Client: The target is the rhodanese domain of human dual specificity protein phosphatase 10: PSQGPVIIDCRPFMEYNKSHIQGAVHINCADKISRRRLQQGKITVLDLISCREGKDSFKRIFSKEIIVYDENTNEPSRVMPSQPLHIVLESLKREGKEPLVLKGGLSSFKQNHENLCD

The starting nanobody, numbered sequentially, is: QVQLQESGGGLVQPGGSLRLSCAASGFTLSNYSMSWVRQAPGEGREWVSYILPGIGFAYYADSVKGRFTIARDNVKNTLYLLMDSLKSDDTAVYYCARGGEPRTIDISIEDYHVWGQGTQVTVSS

Folding the sequences together gives this model.
Amino acid sequence: PSQGPVIIDCRPFMEYNKSHIQGAVHINCADKISRRRLQQGKITVLDLISCREGKDSFKRIFSKEIIVYDENTNEPSRVMPSQPLHIVLESLKREGKEPLVLKGGLSSFKQNHENLCD
Amino acid sequence: QVQLQESGGGLVQPGGSLRLSCAASGFTLSNYSMSWVRQAPGEGREWVSYILPGIGFAYYADSVKGRFTIARDNVKNTLYLLMDSLKSDDTAVYYCARGGEPRTIDISIEDYHVWGQGTQVTVSS
């Protein structure tokens, strides 16, 4: 298998393009309309993946191990329902996935693993 | 009551093997990030190995990669660290630790809130 979990970056594309965890798949969750449609179940997380290679990687998940992160959320349980991280997590759960959250987001990850970021 | 209890430490010669156990009570191991962390005398705590919630992908510090294996027995609710090819540098107290929230990946030692009392591993000739 592809050996690791699929890592999803829900930050704005500009920030993803500047730096992200190696191999992370970007989700186009920057605009309010896309977020609302995702909340309503009218589209899926797969629909918002920015590139074809990312879509293919997401489809190949044999297990349901998906890691989701944003810039710096430490307490995923306290994230406002309107925020991208919350919306993405809830959408994945509705699809029967079991997402994991990277505590502290990219900011904390970089402090410990800068060499694993692009 | 949430508790972790390590066992299996001891004195072993270089090149030897040990299996550490961490019995968990009060929670389901597979719902949390679980780590082995070690501390040599006079040193800070060093992250040794990590297992993710759920299916349980494992990660290892470079210093132990290829020699140590983290494993989880969900029936016995017990975490293991299988240590092979032990070196004197592996001498330390080994702790089992649980992350703070279910389904959250905790990469910082400060985010681990539940710790065992530790088990001593001594590697000397």

Consultant: Every structure and binding effect here is a computed estimate that only experiments could confirm.

Client: What does Y59I/T104V do in the first trial?

Consultant: It is predicted to strengthen binding greatly and becomes the baseline. The starting nanobody has no reliable modelled placement, but now V104 in its CDR3 loop rests against target K103, while I59 in CDR2 grazes target H113. This trial cannot divide the credit between them.

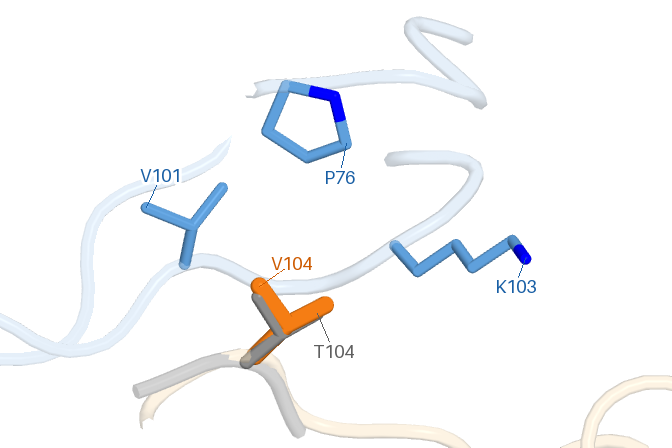
T104V near target P76, V101 and K103, with the old side chain gray, the new one orange and target residues blue. Throughout, dashed lines are the polar contacts of just the one model drawn; the description keeps to bonds found in a majority of the models.

Client: And adding P53M/I105F?

Consultant: That is expected to hurt. M53 meets target L100, as proline does. F105 keeps the backbone hydrogen bonds to target V101 and K103, but of isoleucine's packing against target I67, L100, V101 and L102, only I67 and L102 remain.

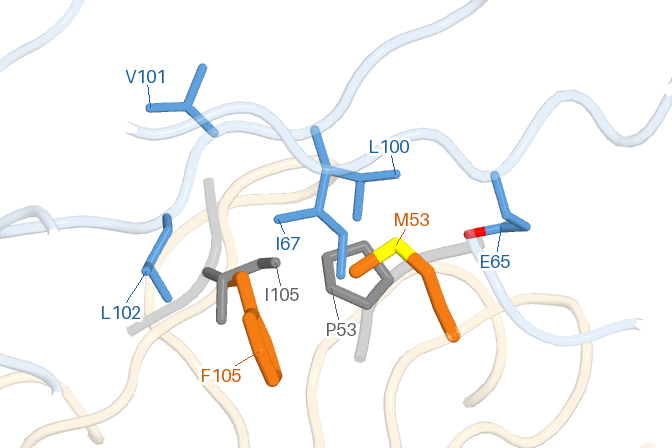
P53M/I105F with target I67, L100, V101 and L102.

Client: How about N31F/R103G/I107M?

Consultant: It is computed to be unfavorable, with some doubt. Glycine keeps the backbone bond to target V101 but loses arginine's salt bridge to target E65 and its contacts with E98 and L100. M107 trades target L102 and S108 for H113, retaining F109. Binder position 31, in CDR1, makes no lasting contact either way.

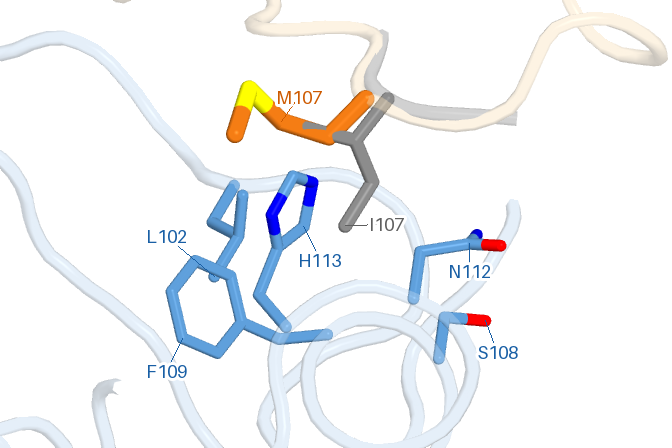
I107M with target L102, S108, F109 and H113.

Client: What does I55L do?

Consultant: It is predicted to be harmless, with no gain, so the baseline stays. Leucine still lies against target E65 and adds S63, suggesting room for either shape.

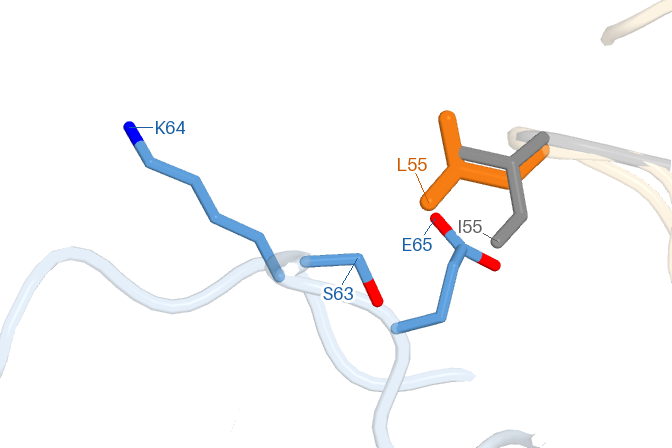
I55L beside target S63, K64 and E65.

Client: And Y50T?

Consultant: This mutation is predicted to weaken binding. Binder Y50, in CDR2, both packs against and hydrogen bonds to target H113. Threonine does neither, presumably because it is too short.

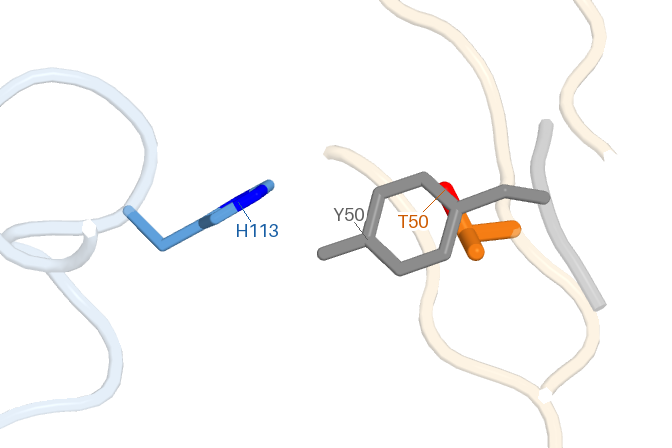
Y50T with target H113.

Client: What about E101D?

Consultant: Binding is expected to stay about level. Binder E101, in CDR3, only brushes target S77, so little seems lost when the shorter aspartate finds no stable partner.

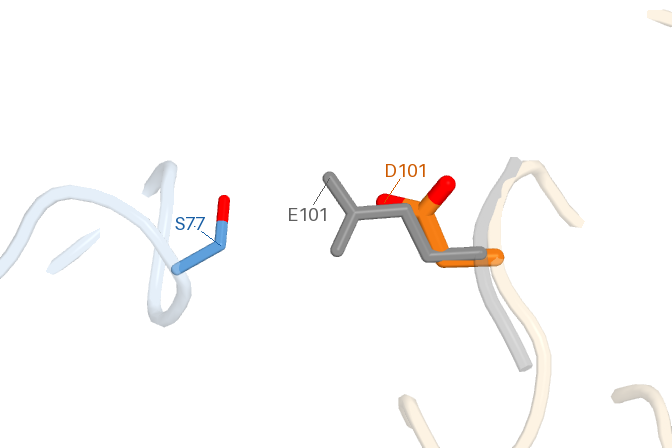
E101D with target S77.

Client: How does I105L fare?

Consultant: It is computed to be neutral. Leucine keeps the backbone bonds and the packing against target I67 and L102, but gives up packing against L100 and V101. Phenylalanine shows the same pattern, so those losses alone don't explain the P53M/I105F result.

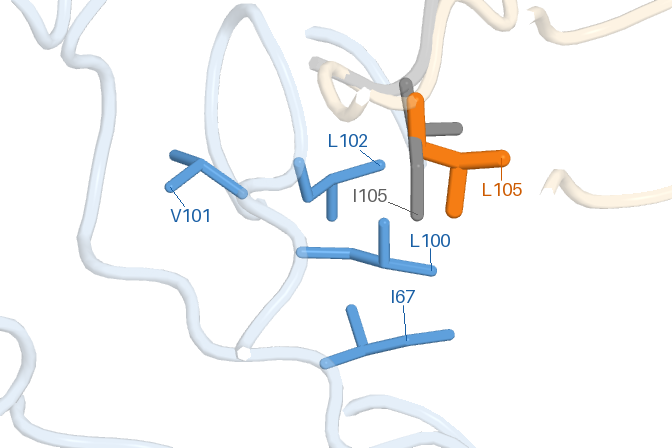
I105L among target I67, L100, V101 and L102.

Client: And I107D?

Consultant: It is predicted to diminish binding. Binder I107 sits against target L102, S108 and F109. Aspartate keeps F109, reaches target H113 and makes a backbone hydrogen bond to N112, but leaves L102 and S108, while binder Y50 loses H113. A charge probably suits this largely hydrophobic patch poorly.

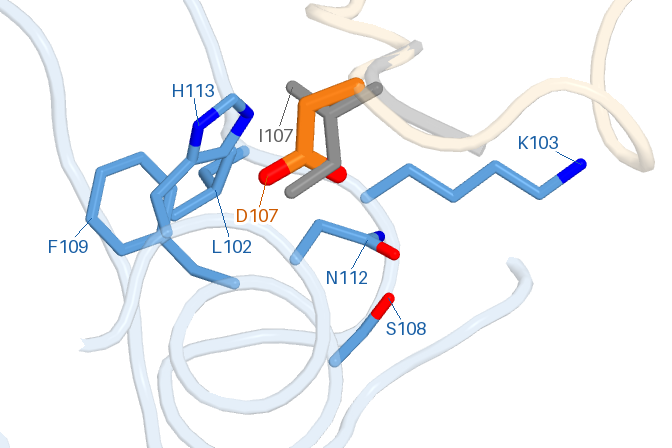
I107D with target L102, S108, F109, N112 and H113.

Client: What happens with S108R on the binder?

Consultant: It is predicted to boost binding and joins Y59I/T104V in the baseline. Serine hydrogen bonds to target S108 and N112, whereas arginine merely skims those residues and target N74. The contacts don't explain the gain.

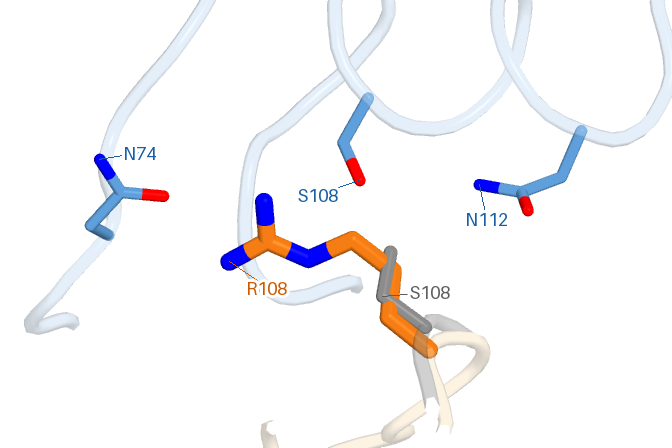
Binder S108R near target N74, S108 and N112.

Client: What about I59Y/P102R/I107V on top of that?

Consultant: The set is expected to make little difference and is not kept. V107 preserves isoleucine's packing partners and adds a backbone hydrogen bond to target N112. Y59 reaches target L116, position 102 in CDR3 stays unengaged, and binder R103 loses its salt bridge.

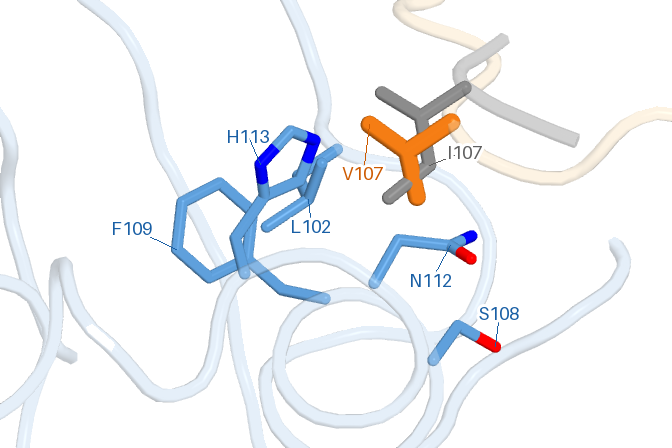
I107V with target L102, S108, F109 and N112.

Client: And P53L/F57Q/D106Y?

Consultant: Together they are predicted to be harmful. L53 still meets target L100, and Y106 leans on target K103 more than aspartate does. In CDR2, however, Q57 loses the phenyl ring's contact with target G4 and P5. Aromatic rings pack well against proline, making that a plausible cause, though it is not isolated.

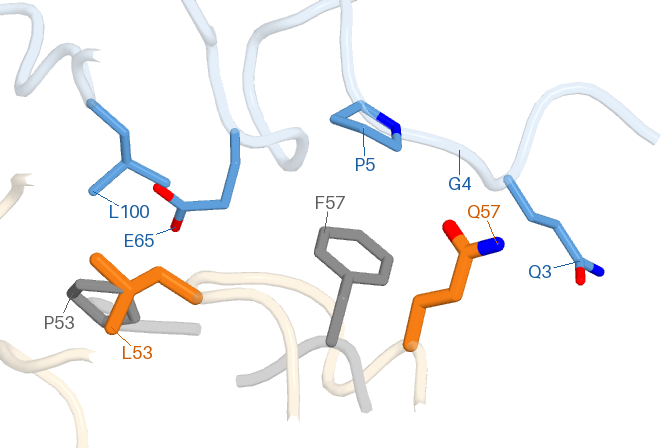
P53L/F57Q with target G4, P5 and L100.

Client: What does I59Y do alone?

Consultant: The reversion is computed to be unfavorable. Tyrosine gains target H113 where isoleucine has no persistent contact in this baseline, but binder I107 loses target L102. Isoleucine's advantage may therefore be indirect.

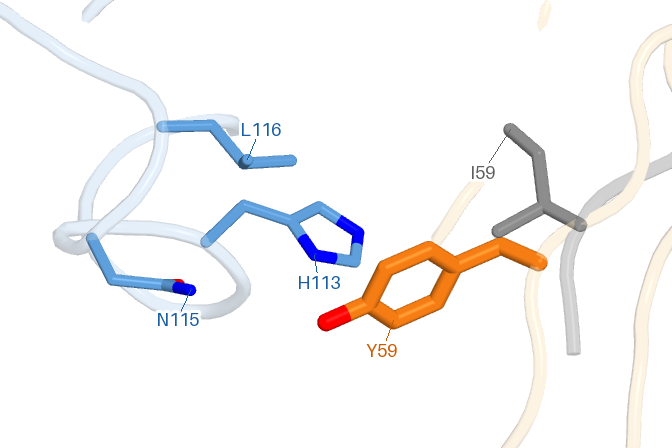
I59Y near target H113, N115 and L116.

Client: How about F57Y/E101Y?

Consultant: The pair is predicted to be harmless, leaving the baseline unchanged. Y57 holds target G4 and P5 and adds E65, consistent with a preference for a ring there. Binder Y101 swaps a faint contact with target S77 for one with K103.

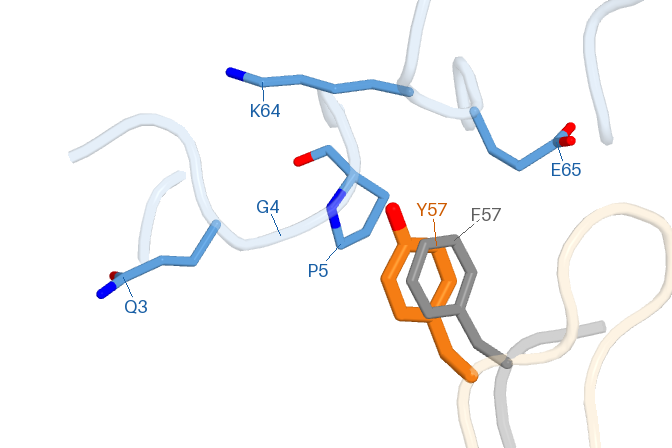
F57Y with target G4, P5 and E65.

Client: And I59Y/P102R?

Consultant: Predicted binding hardly moves, so neither mutation is adopted. Y59 now grazes target P5, and R102, like proline, has no regular partner. Since I59Y alone is expected to hurt, arginine may compensate, but the contacts don't show how.

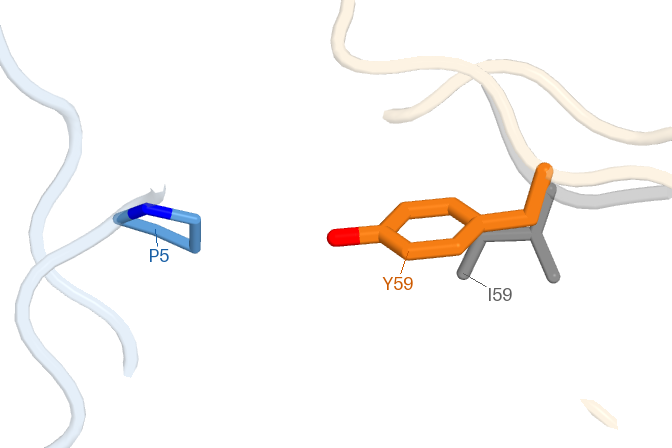
I59Y with target P5.

Client: What comes of P53F/R103N/V104W?

Consultant: This trial is predicted to weaken binding. W104 keeps valine's partners, target V101 and K103, and spreads over T73 through P76 and V79, while F53 stays on target L100. But N103 retains only the backbone bond to target V101, and binder I55 loses target E65. The added surface may not repay the loss of arginine's reach and charge, although any of the three mutations could be responsible.

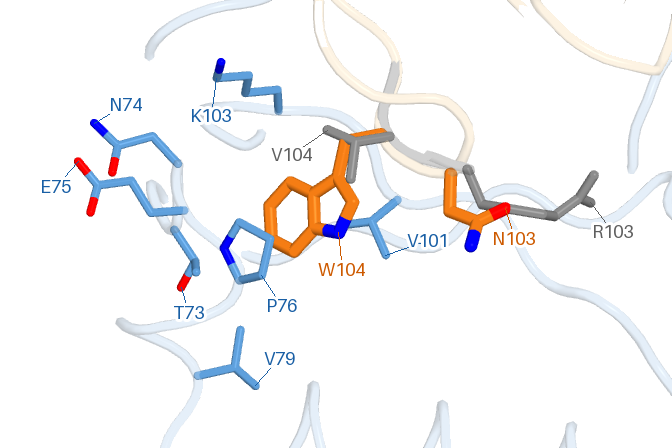
R103N/V104W with target T73 through P76, V79, V101 and K103.

Client: And I55T/E101L?

Consultant: They are computed to be neutral and are not carried forward. T55 keeps isoleucine's contacts with target E65 and adds a hydrogen bond through its hydroxyl, while binder R103 loses its salt bridge there, perhaps an even trade. Binder L101 has no steady partner.

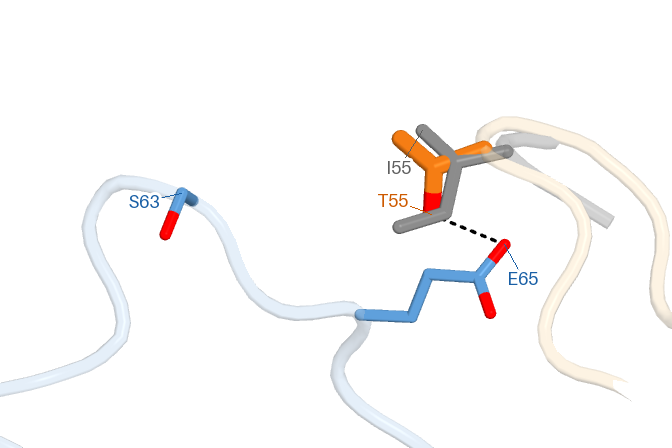
I55T beside target S63 and E65.

Client: What about N31D/I55L/I107V?

Consultant: The combination is expected to help and becomes the baseline. V107 covers target L102, S108 and F109, as isoleucine does. L55 lies against target K64 and E65 but loses a backbone bond to E65, and binder R108 settles against target S108. D31 makes no lasting contact. Both I55L and I107V appear in earlier neutral trials, so no single mutation earns the credit.

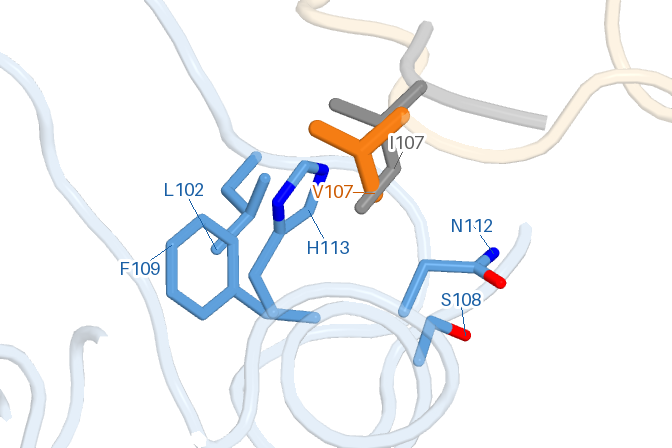
I107V against target L102, S108 and F109.

Client: Which design is best overall?

Consultant: The one carrying N31D/I55L/Y59I/T104V/I107V/S108R. It is predicted to bind far better than the start, with moderate confidence in the modelled interface: QVQLQESGGGLVQPGGSLRLSCAASGFTLSDYSMSWVRQAPGEGREWVSYILPGLGFAIYADSVKGRFTIARDNVKNTLYLLMDSLKSDDTAVYYCARGGEPRVIDVRIEDYHVWGQGTQVTVSS

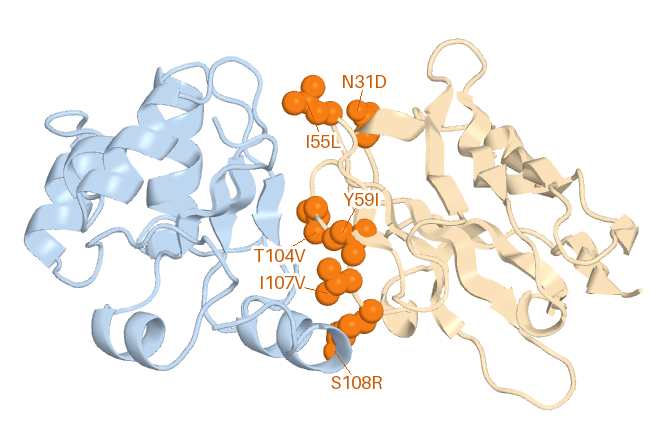
The whole final complex, with the target pale blue, the binder pale orange and side chains that differ from the start as orange spheres.

Client: So what does this target want from a binder?

Consultant: The predictions favor a CDR3 that pairs backbone to backbone with target V101 and K103, through binder positions 103 and 105. They favor arginine at 103 to reach target E65 and E98, isoleucine or leucine at 105 against target I67 and L102, and valine or isoleucine at 107 against target L102 and F109. Binder V104 rests on target K103, which also forms a salt bridge with binder D111. Arginine is preferred to serine at binder 108, for unclear reasons.

Outside CDR3, they favor binder Y50, alongside framework W47, against target H113, and an aromatic ring at 57 over target G4 and P5. Binder 55 accepts leucine, isoleucine or threonine, and isoleucine is the safer choice at 59.

They argue against shortening binder Y50 to threonine or placing aspartate at 107. Replacing binder P53 or R103 also looks risky, though that evidence comes only from combined mutations.